User: The target is Darcynin 1, from Pseudomonadota, possibly just one domain of the protein. Its sequence is: MSQRHTFFMMLRSAADWLKLGRAERQRFLAEQVRPVFARYPAVTMRFYDAEAFSGRCTDIAVFETTDLKAYTFLIDGLRDTPFFSHPYFEVLDIVPAVEEGYVAYDRAHGVSADGAGGD

The starting design is a 73-residue minibinder: MLTREELLEEIEELYAESREHLLASDDDSEEVWAALFRMLQIVANGGKNFSVEQLEEIYEKAKRLRDERRAAQ

In silico complex, binder last:
């Protein structure tokens, strides 16, 4: 379980989120969302505003960790907050990935990683 | 046989059981974790963007893994 995983979560902000004032949004995030993340420091998250660039989603959350149990706990914890349960954000998709997975596969099976052709 | 709603309920229950197993064990099988994350994706968004056939496939694979685990214990 030491392999780093990245989870790309595509989100659409709900109308009820958009109706909140900025101070109310900040209070909600500080009081109900941030504590969930604080419990699982093994998972980092970066949040991206995508609305100006995509018709598919309004936001993207990118989670990274080597601790899959922590990720599982984090997501279940978020499902219990109004972030997902109200919802304020609709989860459109979650795509788990491993950075350059073919490189790790090649090293584990004795294949040269320098890209030499020909066997 | 199962309706979409029934499949989603079954996936929620199977997710909860599989989650408890993985949290209580040192099982690091990539196939088992992959099946858990497919179910987590479904429970996180109510199965949106999955057809009934896709939900059935995910459910049956995860159920098979759960049944194999029980048989080995």
């Amino acid at each position: 379980m030491s392999q780093r995983h990245t989870f790309f979560m595509m989100l659409r902000s709900a109308a009820d989120w958009l109706k909140l004032g900025r101070a109310e949004r900040q209070r909600f995030l500080a009081e109900q969302v941030r504590p969930v993340f604080a419990r699982y420091p093994a998972v980092t998250m970066r949040f991206y505003d995508a609305e100006a660039f995509s018709g598919r989603c309004t936001d993207i959350a990118v989670f990274e960790t080597t601790d899959l149990k922590a990720y599982t706990f984090l997501i279940d914890g978020l499902r219990d907050t109004p972030f997902f349960s109200h919802p304020y954000f609709e989860v459109l998709d979650i795509v788990p990935a491993v950075e350059e997975g073919y490189v790790a596969y090649d090293r584990a099976h004795g294949v040269s990683a320098d890209g030499a052709g020909g066997d | 046989m199962l309706t979409r709603e029934e499949l989603l309920e079954e996936i929620e229950e199977l997710y909860a059981e599989s989650r408890e197993h993985l949290l209580a064990s040192d099982d690091d099988s990539e196939e088992v974790w992959a099946a858990l994350f497919r179910m987590l994706q479904i429970v996180a968004n109510g199965g949106k963007n999955f057809s009934v056939e896709q939900l059935e496939e995910i459910y049956e694979k995860a159920k098979r893994l759960r049944d194999e685990r029980r048989a080995a214990q």

How does it sit on the target?

Reply: The binder has three helices, and the predictions give it no reliable placement on the target. All structures and binding effects discussed here are computed, not measured. Each design is compared with the baseline, the best design up to that point.

User: Is Y15E a gain-of-affinity substitution?

Reply: No, it reduces predicted affinity. An aromatic ring in the binder's first helix gives way to a negative charge, but neither version docks convincingly, so contacts cannot explain the drop.

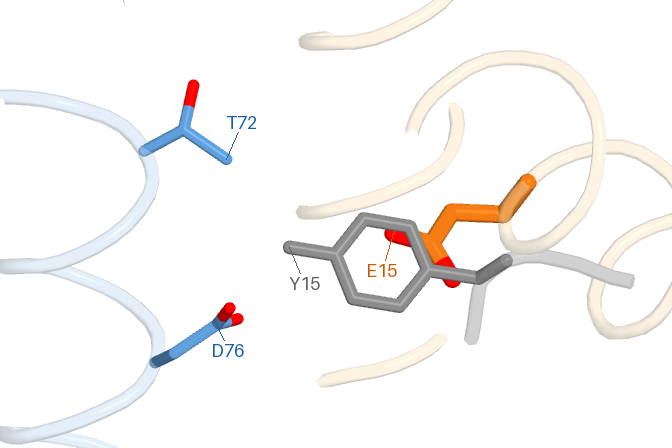
Y15E near target Thr72 and Asp76, with the old side chain gray, the new one orange and target residues blue. Only one of the repeated predictions is pictured each time, with dashes for its possible hydrogen bonds; the discussion ignores those that don't recur across predictions.

User: How does Y15E/L22F/D27F/F37L alter the way the binder recognises the target?

Reply: Predicted recognition worsens. The substitutions span the first helix, the following loop and the second helix. Placement stays uncertain, and none can be blamed individually.

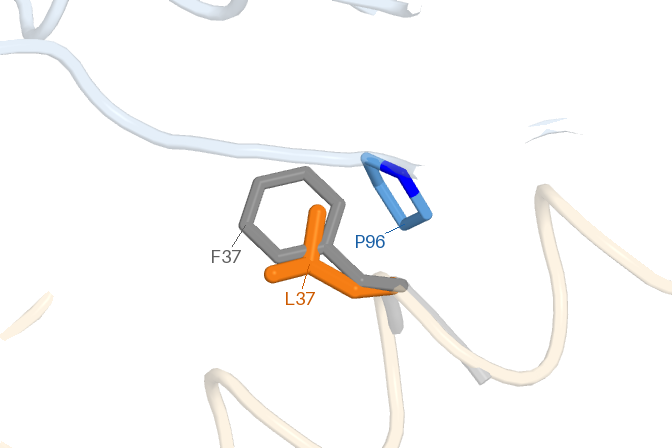
F37L near target Pro96, with the old binder laid onto the new pose.

User: Should L40Q/Q41R/N49G/K61R be avoided?

Reply: Not necessarily; it is about neutral in the predictions. With no dependable interface before or after, that says little about what these positions need.

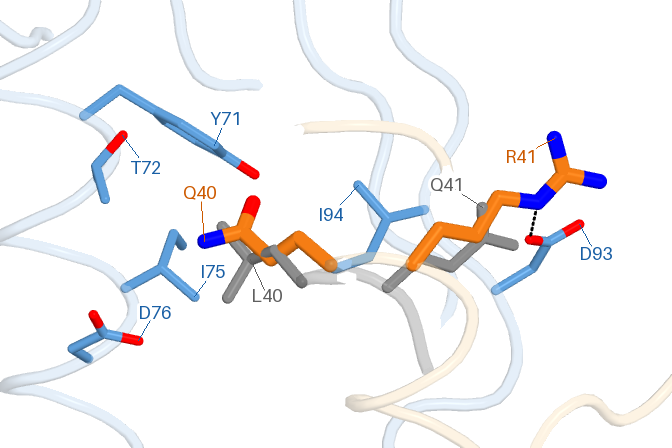
L40Q/Q41R with target Tyr71, Thr72, Ile75, Asp76, Asp93 and Ile94.

User: How would V43D change the interaction with the target?

Reply: It likely wouldn't change it. Swapping a small hydrophobic side chain for an acid in the second helix leaves the binder without a settled position.

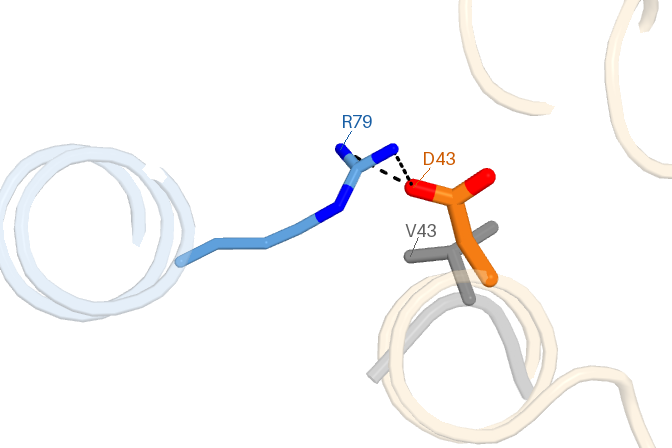
V43D near target Arg79.

User: Does E12D/L23F/Q41R/A44G gain affinity?

Reply: No, predicted affinity falls. Glycine can destabilise a helix, but it arrives with three other substitutions and no trustworthy pose, so the cause is unclear.

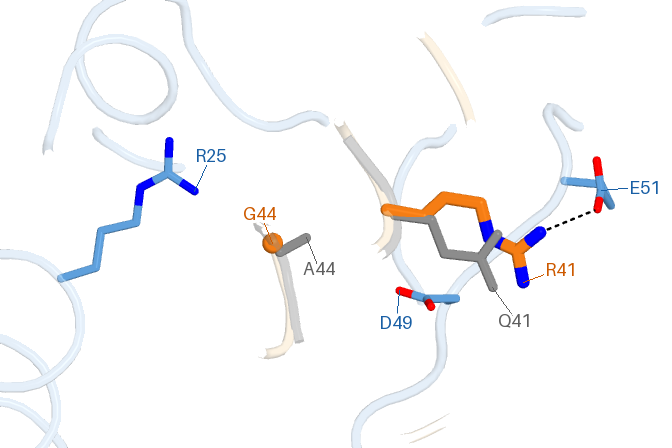
Q41R/A44G near target Arg25, Asp49 and Glu51, with the old binder laid onto the new pose.

User: What does R69W do to recognition?

Reply: Predicted recognition is essentially unchanged. A large aromatic replaces a positive charge in the binder's third helix, and docking remains unresolved.

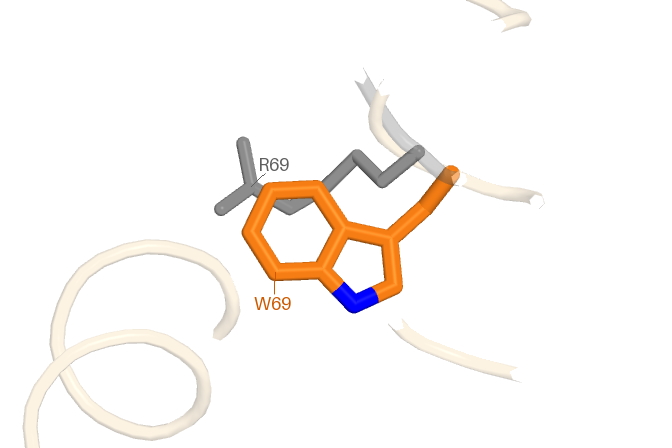
R69W, with no target residue close enough to draw.

User: Should F37Y be avoided?

Reply: On this baseline, yes: predicted binding drops. Tyrosine adds a hydroxyl to a ring in the second helix, but without a reliable pose there is no contact to blame. The starting design remains the baseline.

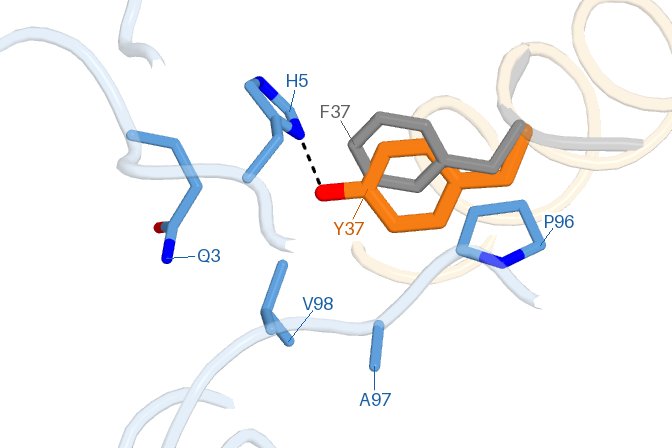
F37Y near target Gln3, His5, Pro96, Ala97 and Val98, with the old binder laid onto the new pose.

User: How would A44M change the interaction?

Reply: It would greatly strengthen it, according to the predictions, and the binder now takes a defined position. Met44, in the second helix, packs against target Ile75, Arg79 and Phe84. Its long, flexible, nonpolar side chain probably fills space that alanine cannot reach, anchoring the helix. A44M is carried into the baseline.

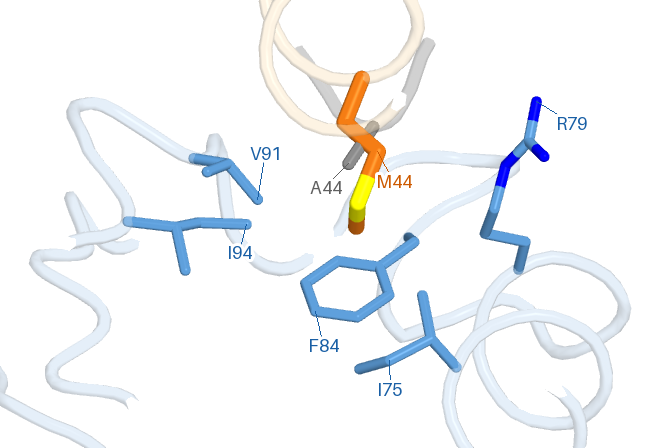
A44M with target Ile75, Arg79, Phe84, Val91 and Ile94.

User: Is L40Q a gain-of-affinity substitution on this baseline?

Reply: No, it lowers predicted affinity. Binder Leu40, a helical turn from Met44, rests against target Ile75. Glutamine trades that for a hydrogen bond to target Tyr71. Binder Met44 picks up target Ile94, but hydrogen bonds from binder Glu30 to target His5 and from binder Asn49 to target Asp93 disappear. A polar amide seems a poor substitute for leucine here.

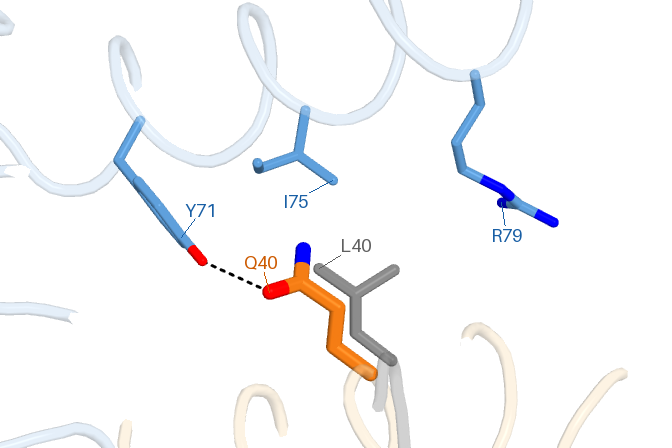
L40Q with target Tyr71, Ile75 and Arg79.

User: How does S25G alter recognition?

Reply: Predicted recognition stays about the same. Ser25, in the binder's first loop, hydrogen-bonds through its backbone to target Lys69, whereas glycine only grazes that residue. The bond appears dispensable, and the baseline keeps serine.

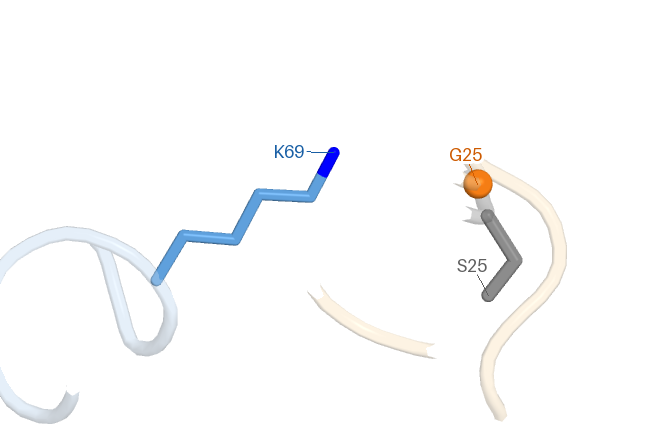
S25G beside target Lys69.

User: Should L36E be avoided?

Reply: Yes, predicted binding drops sharply. Leu36, in the binder's second helix, only brushes target Thr72, and glutamate makes no lasting contact. Binder Leu23 also loses its packing on target Lys69 and Thr72, while the backbone hydrogen bond to Lys69 shifts from Leu23 to binder Leu22. The charge may disturb a hydrophobic cluster that positions the first helix, which would explain how so light a contact matters so much.

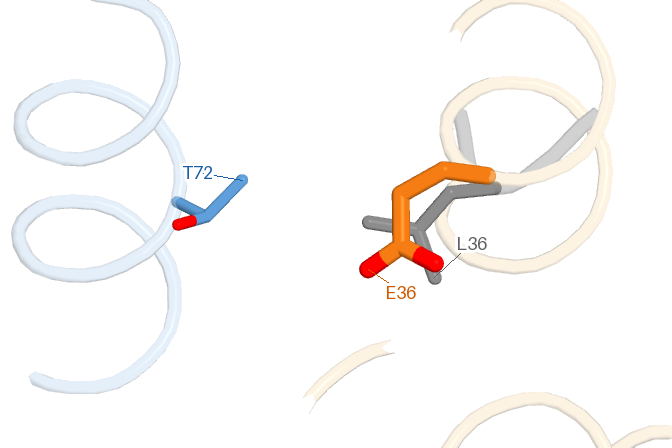
L36E beside target Thr72.

User: How would L23F/D26N/L40H/K48E change the interaction?

Reply: It would weaken it severely in the predictions, and the defined pose is lost. In the baseline, binder Leu23 lies against target Lys69, Thr72 and Phe73, and binder Leu40 against Ile75. The binder's loop residues Asp26 and Lys48 merely skim target Lys69 and Glu90, respectively. Replacing both leucines is a plausible cause, but the effects cannot be separated.

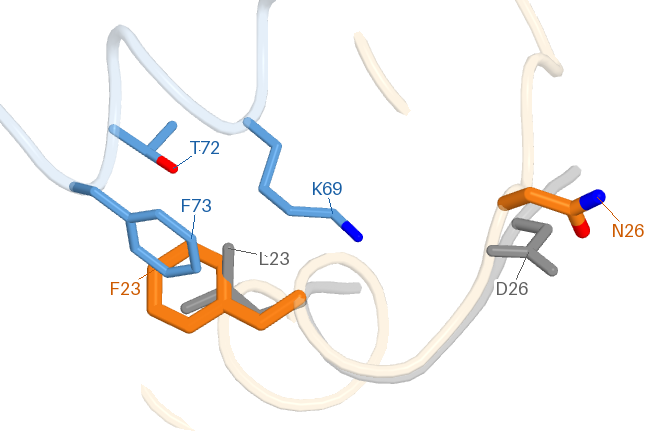
L23F/D26N with target Lys69, Thr72 and Phe73.

User: Is Q41K a gain-of-affinity substitution?

Reply: Yes, predicted affinity improves. Gln41, in the binder's second helix, hydrogen-bonds to target Asp93 and packs against both it and Ile94, on a strand. Lysine keeps the packing, forms a salt bridge with Asp93 and hydrogen-bonds to the Ile94 backbone. Binder Asn49 switches its hydrogen bond from Asp93 to the backbone of target Leu92. Pairing opposite charges probably drives the gain, and Q41K joins the baseline.

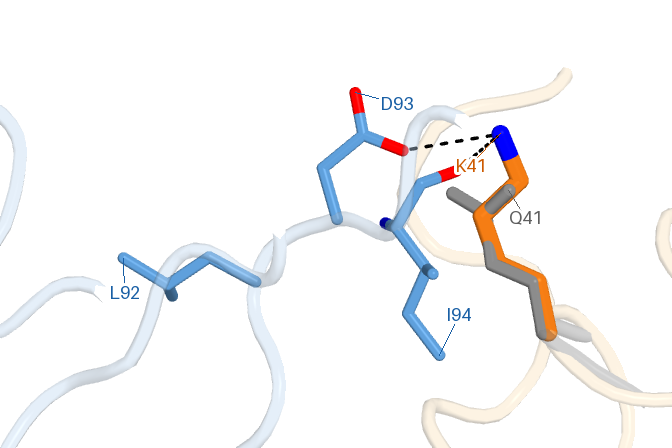
Q41K with target Leu92, Asp93 and Ile94.

User: With Lys41 in place, how does L40Q alter recognition?

Reply: Predicted recognition worsens again. This time glutamine keeps the contact with target Ile75 while bonding to Tyr71. New contacts appear, including a salt bridge from binder Glu12 to target Arg79, but binder Lys41 stops packing on target Asp93 and binder Asn49 releases the Leu92 backbone. Together, the two results suggest that touching Ile75 is not enough and that a nonpolar side chain suits the site better.

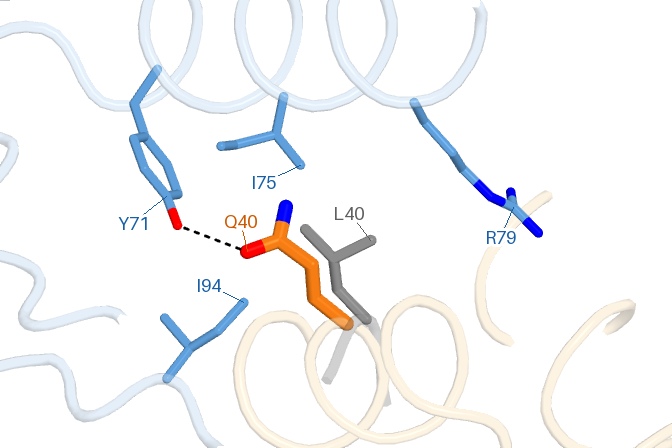
L40Q with target Tyr71, Ile75, Arg79 and Ile94.

User: Should E13A/L36F/N45S/Q54F be avoided?

Reply: No, it boosts predicted binding, and all four substitutions enter the baseline. Binder Phe36 packs against target Thr72, which leucine hardly reached. Binder Ser45 largely gives up asparagine's packing on target Val91 and its hydrogen bond to the Leu92 backbone. Binder positions 13 and 54 make no steady contact before or after.

Elsewhere, binder Phe37 gains target Pro96, and Met44 gains target Val91 and Ile94. Binder Arg19 loses target Thr72, and the hydrogen bonds from binder Leu23 and Glu30 go. Better hydrophobic packing may outweigh these losses, but no single substitution can take the credit.

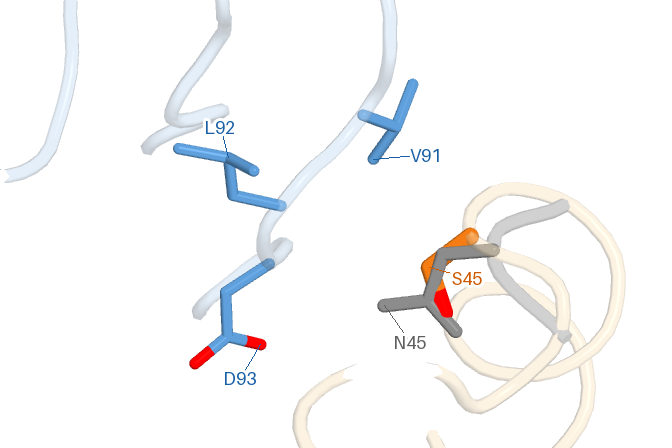
N45S with target Val91, Leu92 and Asp93.

User: How would L23S change the interaction?

Reply: It would be expected to weaken it. Leu23, in the binder's first helix, spans target Lys69, Thr72 and Phe73, while serine reaches only Phe73. It is probably too small and polar to cover this stretch of target helix.

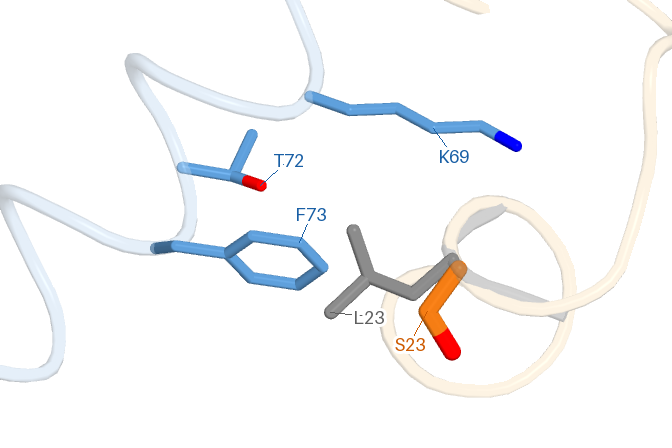
L23S with target Lys69, Thr72 and Phe73.

User: Does E12L/L23F/K41Q/F50Y gain affinity?

Reply: No, predicted affinity falls steeply. Binder Phe23 keeps target Thr72 and Phe73 but exchanges Lys69 for Asp76. Binder Gln41 packs on target Ile94 and bonds to its backbone, but lacks the salt bridge to Asp93. In the binder's loop, Tyr50 hydrogen-bonds to Asp93 where phenylalanine packed against it. Binder position 12 has no steady contact either way, and Phe37 loses target Pro96. Undoing the favorable Q41K probably contributes, though the other substitutions may too.

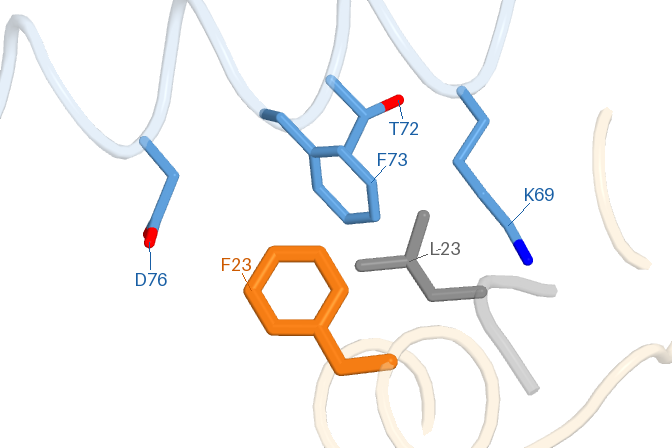
L23F with target Lys69, Thr72, Phe73 and Asp76.

User: Which design is best overall?

Reply: The one carrying E13A/L36F/Q41K/A44M/N45S/Q54F. It has a confidently modelled interface and is predicted to bind far better than the start. Its sequence is: MLTREELLEEIEALYAESREHLLASDDDSEEVWAAFFRMLKIVMSGGKNFSVEFLEEIYEKAKRLRDERRAAQ

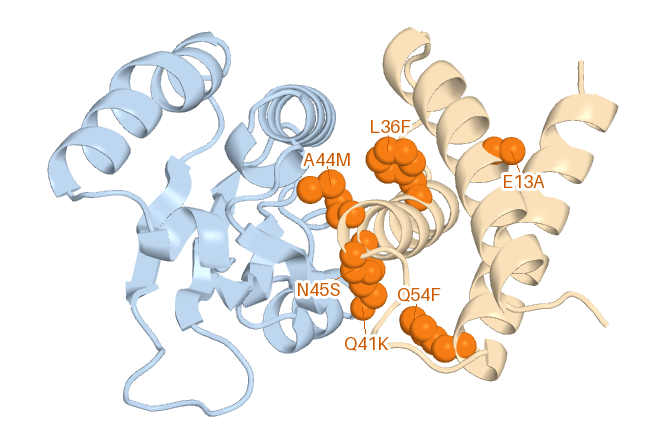
The final complex, with the target pale blue, the binder pale orange and side chains that differ from the start as orange spheres.

User: What does this target want from a binder?

Reply: The predictions favor a hydrophobic helix face lying across the target's helices and strands. Binder position 44 wants a long nonpolar side chain, with methionine reaching target Ile75, Arg79, Phe84, Val91 and Ile94. Leucine suits binder position 40, against Ile75, and position 23, against Lys69, Thr72 and Phe73. Binder aromatics extend the surface: Trp33 on target Leu68 and Lys69, Phe36 on Thr72, and Phe37 on Phe7, Leu68, Tyr71 and Pro96. Their individual contributions are less certain.

Beside this patch, the predictions favor a positive charge, lysine, at binder position 41 to pair with target Asp93. Supporting contacts, not tested singly, are binder Arg19's salt bridge to target Asp76, Asn49's hydrogen bond to the target Leu92 backbone and Phe50's packing on Asp93.

They disfavor an acid at binder position 36 most strongly among the single substitutions, along with serine at 23 and glutamine at 40. Phenylalanine at 23 appears only in combinations that fare worse, so it is suspect but unproven. Above all, avoid exchanging the binder's central hydrophobic side chains for polar ones, even when a new hydrogen bond is on offer.